# Side-chain recognition between a minibinder and a helix-turn-helix protein

The starting design was a 64-residue minibinder that laid its first two helices against a helix-turn-helix domain protein from Cyanophyceae. All structures and binding effects described here are model predictions, and experiments might show otherwise.

Target sequence: MSRKLTPARKVAPGKILNRELEARDWTKNDLAERMGYSVEIIEAILKGDQEITTEIANDLGKSLETSADVWINLENNYRSELDNQARTVKINNM

Starting design: PTILEVAVRLAKKYGDDKLASNILNAAYKYEEDDDESVFEEDNLSGYSPEIIQEARDSVKEVLA

Backbone model:
Amino acid sequence: MSRKLTPARKVAPGKILNRELEARDWTKNDLAERMGYSVEIIEAILKGDQEITTEIANDLGKSLETSADVWINLENNYRSELDNQARTVKINNM
Amino acid sequence: PTILEVAVRLAKKYGDDKLASNILNAAYKYEEDDDESVFEEDNLSGYSPEIIQEARDSVKEVLA
């Protein structure tokens, strides 16, 4: 197979969350206080180091006035894109 | 309004809970790539032309 990997087609949920905080003029500390989380956990979510679990999605939805499903769907779509790209690389390395 | 607020509003309007996440991804890929095809070809390909146009127009108005 001679095809190269394509760029990711899905945006990380942390990027979307970063942009929403900017649009609202909220700091990481502001979101942390609203959710009852440490700032370190908020930073991990924004970087993509912390998986958006159902609990986190619920808390994001409460703080941002969305359903939890918005965040669950963003996370699942992004992880599926990463898994698909990883599978393609494994096939090539065999 | 923010891009998130637009996406949520349209998802409620059409009763489709996956529409919000698809609009969000389309909006930010459009901003990254400067390529409108991300709405109809990648993220909203299963939706009617009317929904796709409403999403594109609403997102572009916020980003303007």

On the binder's first helix, Leu4 sat among target Glu20, Leu64, Thr66 and Trp71. On the second, Leu24 and Tyr28 covered target Ile16, while Asn25 and Lys29 hydrogen-bonded to the backbone of the target's Ala8–Val11 loop. Glu31 and Glu32 paired with target Arg19 and Lys15, respectively.

Each design was made from, and compared with, the best one so far, called the parent. Residues belong to the binder unless marked as the target's.

1. The first design combined Ser21→Ala, Asn25→Thr and Glu31→Ala. Ser21 had touched target Asn73 and Leu74, Asn25 the loop backbone, and Glu31 target Arg19. It underperformed in silico. Ala21 kept its neighbours, but Thr25 merely rested on target Val11 and Ala31 had no steady partner. The lost hydrogen bonds and salt bridge probably outweighed polar contacts gained elsewhere.

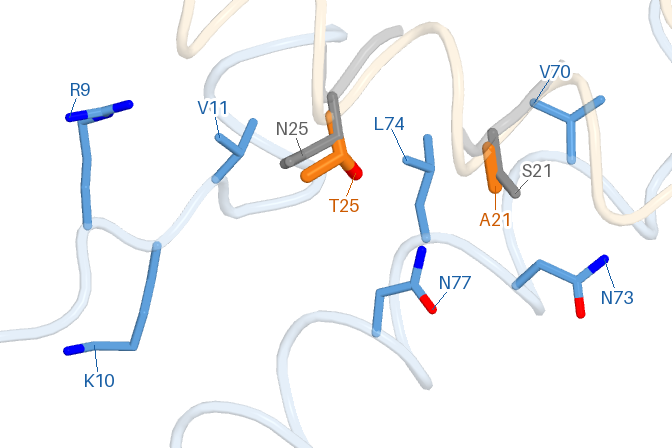
Ser21→Ala and Asn25→Thr near target Arg9, Val11, Asn73 and Leu74, with old side chains gray, new ones orange and target residues blue. The close-ups each come from a single predicted structure, whose polar contacts are dashed; some don't hold up in repeat predictions, and the text doesn't count them.

2. Leu4→Tyr, Ser21→Phe and Glu32→Lys altered residues that had met target Trp71, Leu74 and Lys15, respectively. This was a far poorer predicted binder. It could not be placed reliably on the target, so crowding by the rings and repulsion between lysines remained conjectures.

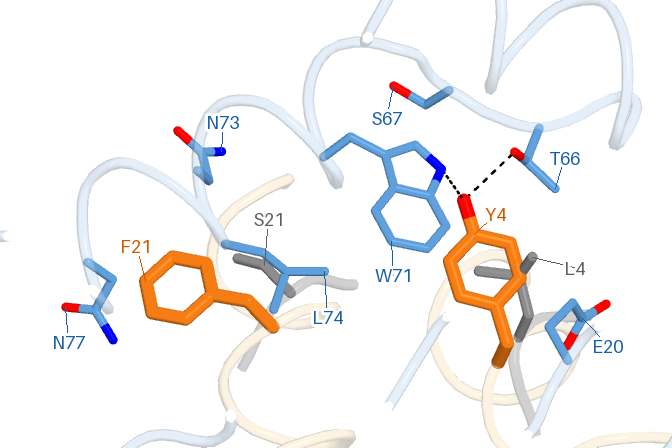
Leu4→Tyr and Ser21→Phe with target Glu20, Trp71, Asn73 and Leu74.

3. Leu4→Ser and Glu32→Gly replaced the leucine beside target Leu64 and Trp71 and the partner of target Lys15. The design underperformed the parent in silico. Ser4 hydrogen-bonded to target Glu20 and Arg24 but gave up the nonpolar contacts, and Gly32 lost the salt bridge. The new bonds apparently did not repay these losses.

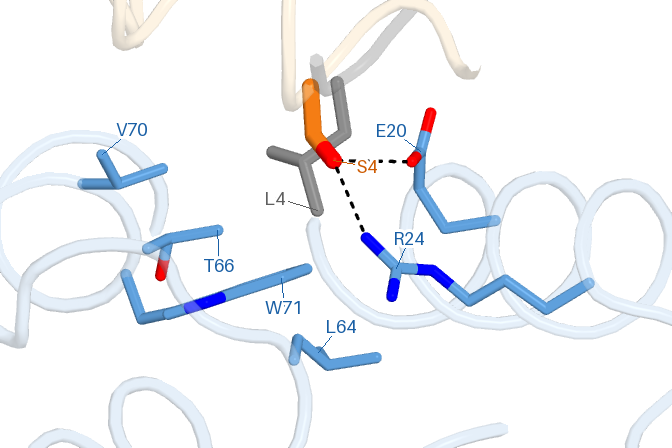
Leu4→Ser among target Glu20, Arg24, Leu64 and Trp71.

4. Asn25→Ala and Lys29→Asn changed both residues bonded to the target loop, while Glu54→Gln lay outside the interface. A poorer predicted binder resulted. Asn29 bonded to the backbone of target Arg9, but Ala25 only grazed the loop. A methyl group cannot hydrogen-bond as an amide does, which may explain the decline.

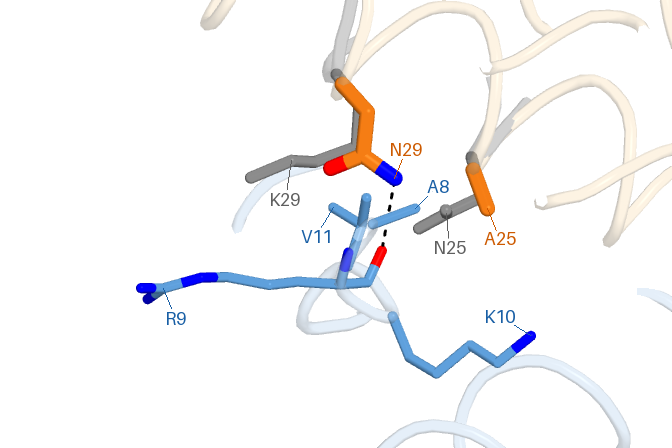
Lys29→Asn and Asn25→Ala along target Ala8, Arg9, Lys10 and Val11.

5. Lys29→Leu came with Glu36→Asp and Asp42→Leu. Lys29 had bonded to the backbone of target Ala8 and lain against target Arg9 and Val11; Glu36 had no steady partner, and Asp42 only brushed the loop. The design outperformed in silico and became the parent. Leu29 kept the packing without the hydrogen bond, and neither Asp36 nor Leu42 held the target. Elsewhere, Asp17 bonded to target Ser67, and Ser21 to the backbone of target Val70. Leucine plausibly suited the valine and spared the arginine a like charge, although its contribution was not isolated.

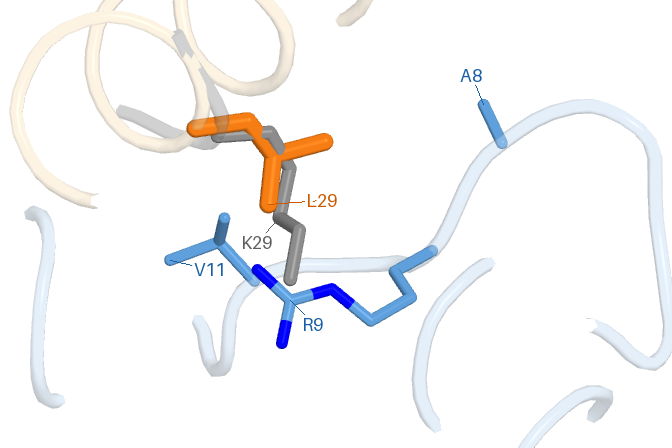
Lys29→Leu beside target Ala8, Arg9 and Val11.

6. Next came Leu24→Tyr, Glu32→Asp and Asp33→Trp. Leu24 had contacted target Ile16 and Leu74; both acids had paired with target Arg9, and Glu32 also with target Lys15. In silico, the design underperformed by a wide margin. The binder shifted, Tyr24 bonded to the backbone of target Ile16, and positions 32 and 33 disengaged. An oversized ring and the missing salt bridges could both have contributed.

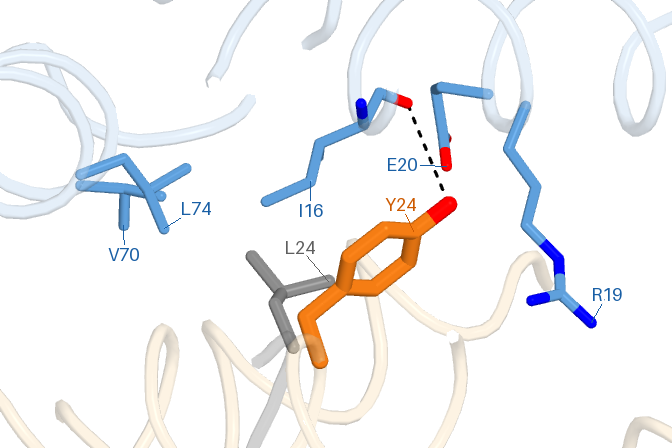
Leu24→Tyr with target Ile16, Val70 and Leu74.

7. Leu4→Ile, Asn25→Asp and Leu29→Gln affected the contact with target Leu64 and Trp71 and two contacts with the loop. The result was a much poorer predicted binder. In a shifted pose, Ile4 touched target Val70 instead of Leu64, and Gln29 bonded to the loop backbone. Asp25 kept the bond to target Val11 but not to target Arg9, perhaps because a carboxylate lacks the amide's hydrogen-bond donor.

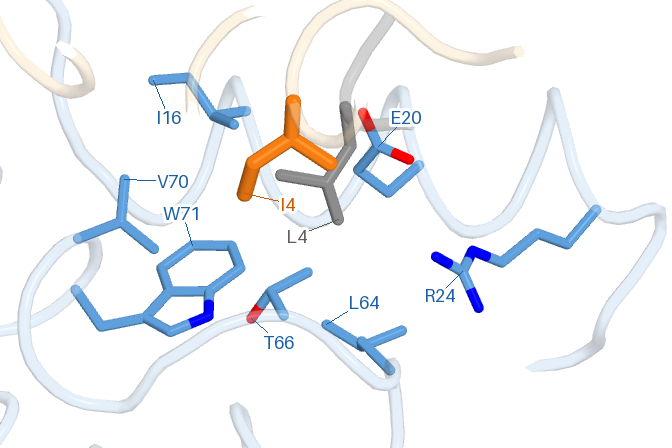
Leu4→Ile among target Leu64, Thr66, Val70 and Trp71.

8. Leu29→Ala was paired with Glu31→Asn. The leucine had rested on target Arg9 and Val11, and the glutamate had paired with target Arg19. This design greatly underperformed in silico. Both shorter side chains scarcely reached the target, and Asn25 and Glu32 lost bonds to target Arg9, suggesting that the second helix had loosened its hold.

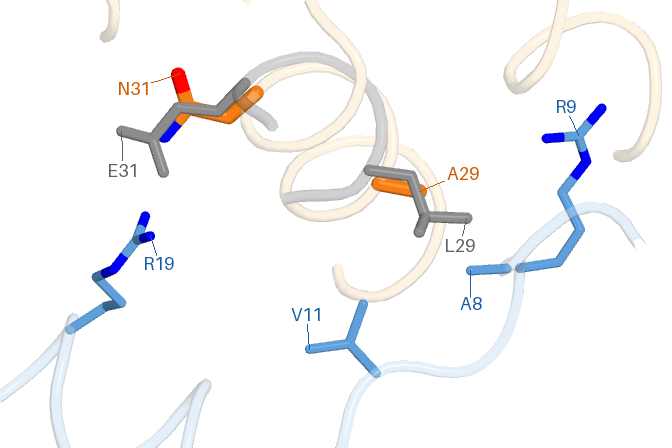
Leu29→Ala and Glu31→Asn near target Arg9, Val11 and Arg19.

9. Leu4→Tyr, Tyr28→Lys and Glu32→Asp were made together. Leu4 had reached target Leu64, Tyr28 had covered target Val11, Ile16 and Arg19, and Glu32 had bridged target Arg9 and Lys15. The design was a far poorer predicted binder. Tyr4 bonded to target Thr66 but left target Leu64, Lys28 retained only target Val11, and Asp32 lost both bridges. Lysine probably fitted badly on so basic a surface.

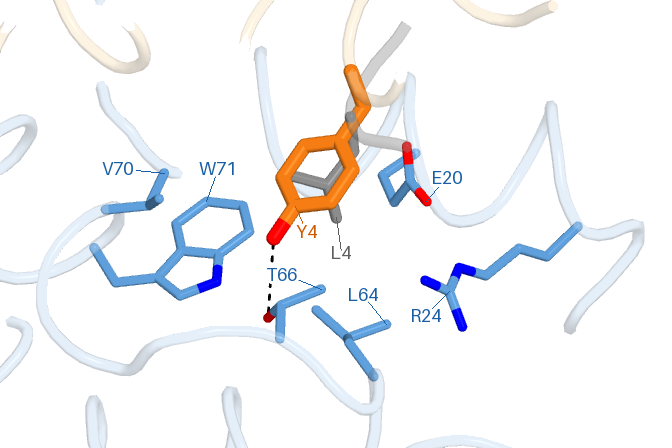
Leu4→Tyr among target Glu20, Leu64, Thr66 and Trp71.

10. Tyr28→Glu replaced the ring lying over target Val11, Ile16 and Arg19, and Ser45→Ala changed a residue with no steady contact. Outperforming in silico, this design became the parent. Glu28 kept the ring's neighbours, added target Lys15 and formed a salt bridge with target Arg19, which Ile3 and Glu31 now also leaned against. Ala45 stayed clear of the target, so charge complementarity with preserved packing seemed the likelier cause.

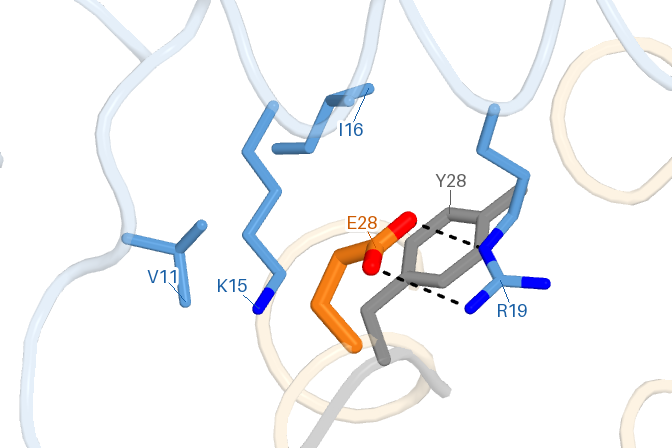
Tyr28→Glu against target Val11, Lys15, Ile16 and Arg19.

11. Glu28→Asp shortened the acid spanning target Val11, Lys15, Ile16 and Arg19, alongside Lys18→Gly and Glu40→Gln at positions with little or no contact. It was a poorer predicted binder than the parent. Asp28 paired with both target Lys15 and Arg19 but no longer touched target Ile16. That loss, or glycine's tendency to destabilize a helix, may have offset the added bridge.

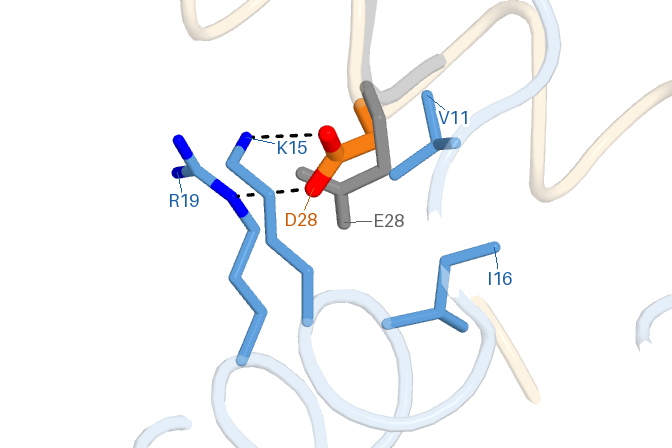
Glu28→Asp with target Val11, Lys15, Ile16 and Arg19.

12. Glu28→Tyr, Glu32→Leu and Ser58→Ala followed. Glu28 had paired with target Arg19 and Glu32 with target Arg9 and Lys15, while Ser58 lay off the interface. The design was a better predicted binder and became the parent. Tyr28 covered target Val11, Lys15, Ile16 and Arg19, Leu32 only skimmed target Arg9, and Glu5 gained a salt bridge to target Arg24. The contacts did not clearly explain the gain; the helical preference of leucine and alanine may have helped.

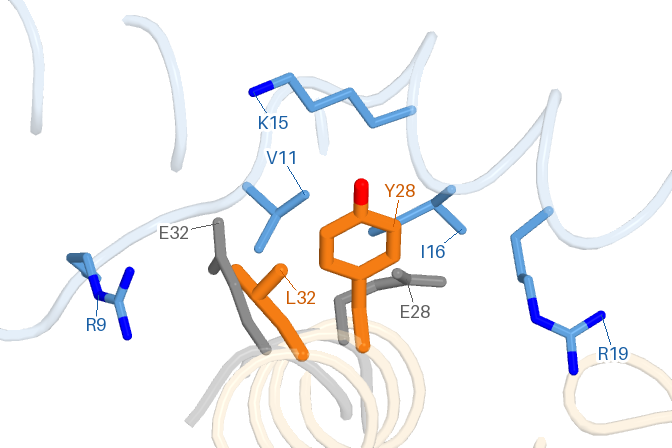
Glu28→Tyr and Glu32→Leu near target Arg9, Lys15, Ile16 and Arg19.

13. Glu5→Ala and Tyr28→Ile replaced the partner of target Arg24 and the ring over target Ile16. The design underperformed heavily in silico. Ala5 made no lasting contact, and Ile28 kept target Val11, Lys15 and Arg19 but missed target Ile16. Either the lost bridge or the shorter reach could have been responsible.

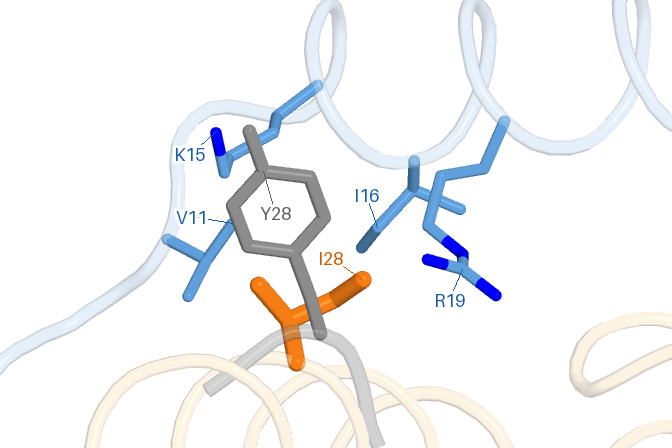
Tyr28→Ile beside target Val11, Lys15, Ile16 and Arg19.

14. Ser21→Gly, Leu24→Phe and Leu44→Trp were combined. Ser21 had bonded to the backbone of target Val70, Leu24 had touched target Ile16, and Leu44 had no steady partner. A much poorer predicted binder emerged. Phe24 spread across target Ile16, Arg19 and Glu20, and Trp44 reached target Pro7, but Gly21 lost the hydrogen bond and Leu4 left target Trp71. Added bulk and a more flexible helix may have disturbed the fit.

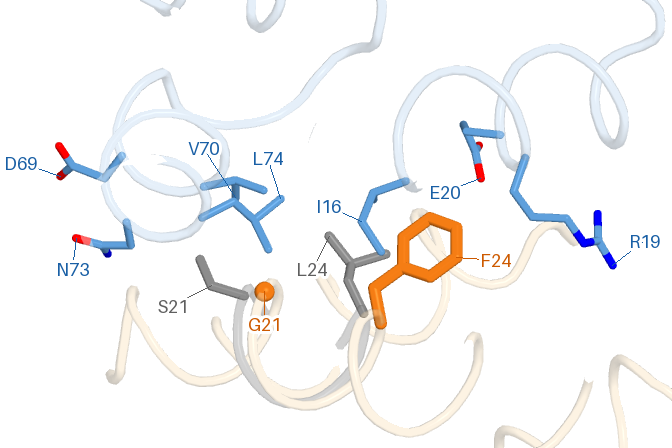
Leu24→Phe and Ser21→Gly with target Ile16, Glu20, Val70 and Leu74.

15. Glu5→Tyr, Val8→Gln and Ser21→His changed the partners of target Arg24, Thr66 and Val70, respectively. In silico, this design greatly underperformed. Gln8 bonded to the backbone of target Ser67 and His21 to target Asn77, but the Glu5 salt bridge disappeared, as did the contact of Leu4 with target Trp71. The larger side chains seemed to gain bonds at the expense of existing ones.

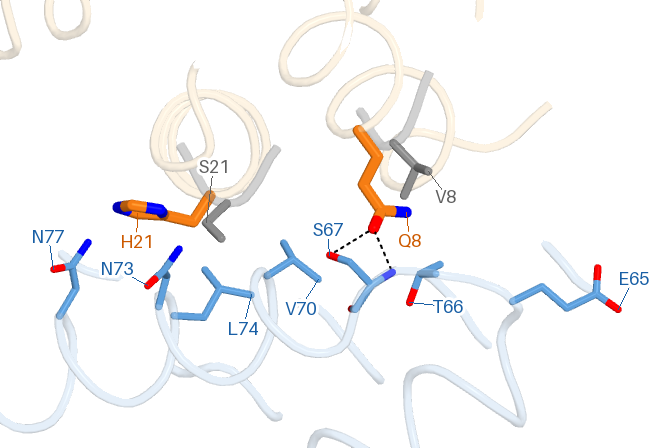
Ser21→His and Val8→Gln near target Thr66, Ser67, Val70 and Asn77.

16. Leu24→Tyr and Leu29→Val replaced the leucines on target Ile16 and on target Arg9 and Val11. The design was a far poorer predicted binder. Tyr24 touched target Val11 and Ile16, Val29 lost the loop, and the binder moved. Both designs carrying Tyr24 had shifted, suggesting that the ring was hard to accommodate.

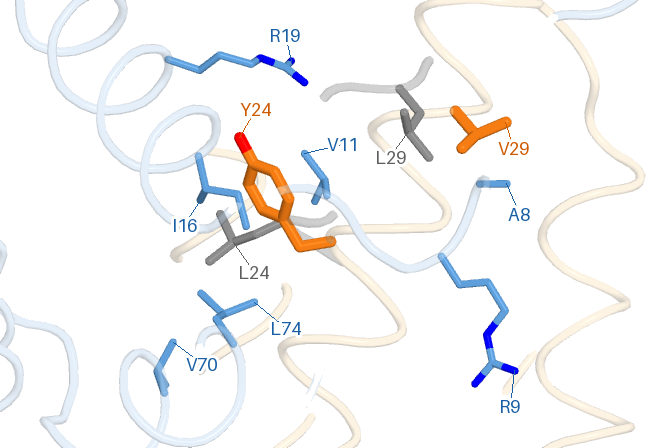
Leu24→Tyr and Leu29→Val with target Arg9, Val11 and Ile16.

17. Lys18→Ser, Leu29→Ala and Glu31→Tyr were introduced together. Lys18 had grazed target Asn73, Leu29 had lain on the loop, and Glu31 had paired with target Arg19. The design underperformed markedly in silico. Ala29 hardly reached the loop, and Tyr31 touched the arginine without a salt bridge. As in design 8, losing this packing and charge pairing together was the probable cause.

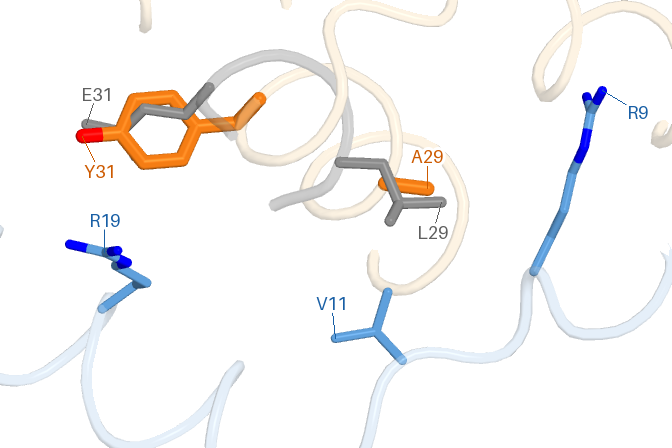
Leu29→Ala and Glu31→Tyr beside target Arg9, Val11 and Arg19.

Design 12 was the best overall, a far better predicted binder than the start, with a confidently modelled interface. It carried Lys29→Leu, Glu32→Leu, Glu36→Asp, Asp42→Leu, Ser45→Ala and Ser58→Ala, with position 28 returned to tyrosine.

Final design: PTILEVAVRLAKKYGDDKLASNILNAAYLYELDDDDSVFEELNLAGYSPEIIQEARDAVKEVLA

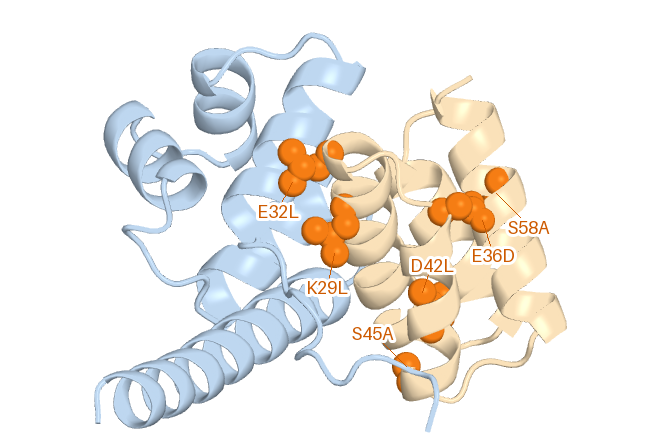
The final complex, with the target pale blue, the binder pale orange and side chains that differ from the start as orange spheres.

For this target, the predictions favored leucines at positions 4, 24 and 29, meeting target Leu64 and Trp71, target Ile16, and target Arg9 and Val11, respectively. Position 28 did best with tyrosine or glutamate, both of which reached target Ile16. Around this core, they favored Ser21 and Asn25 for hydrogen bonds to the target backbone, and acids at positions 5, 31 and 33 facing target Arg24, Arg19 and Arg9. The acid at position 32 was dispensable.

The predictions disfavored aromatic rings at positions 4, 21 and 24, shorter side chains at 29, lysine at 28 or 32 beside the target's basic patch, and glycine in the second helix. Because replacements always came in groups, each of these preferences remained an inference from combined changes.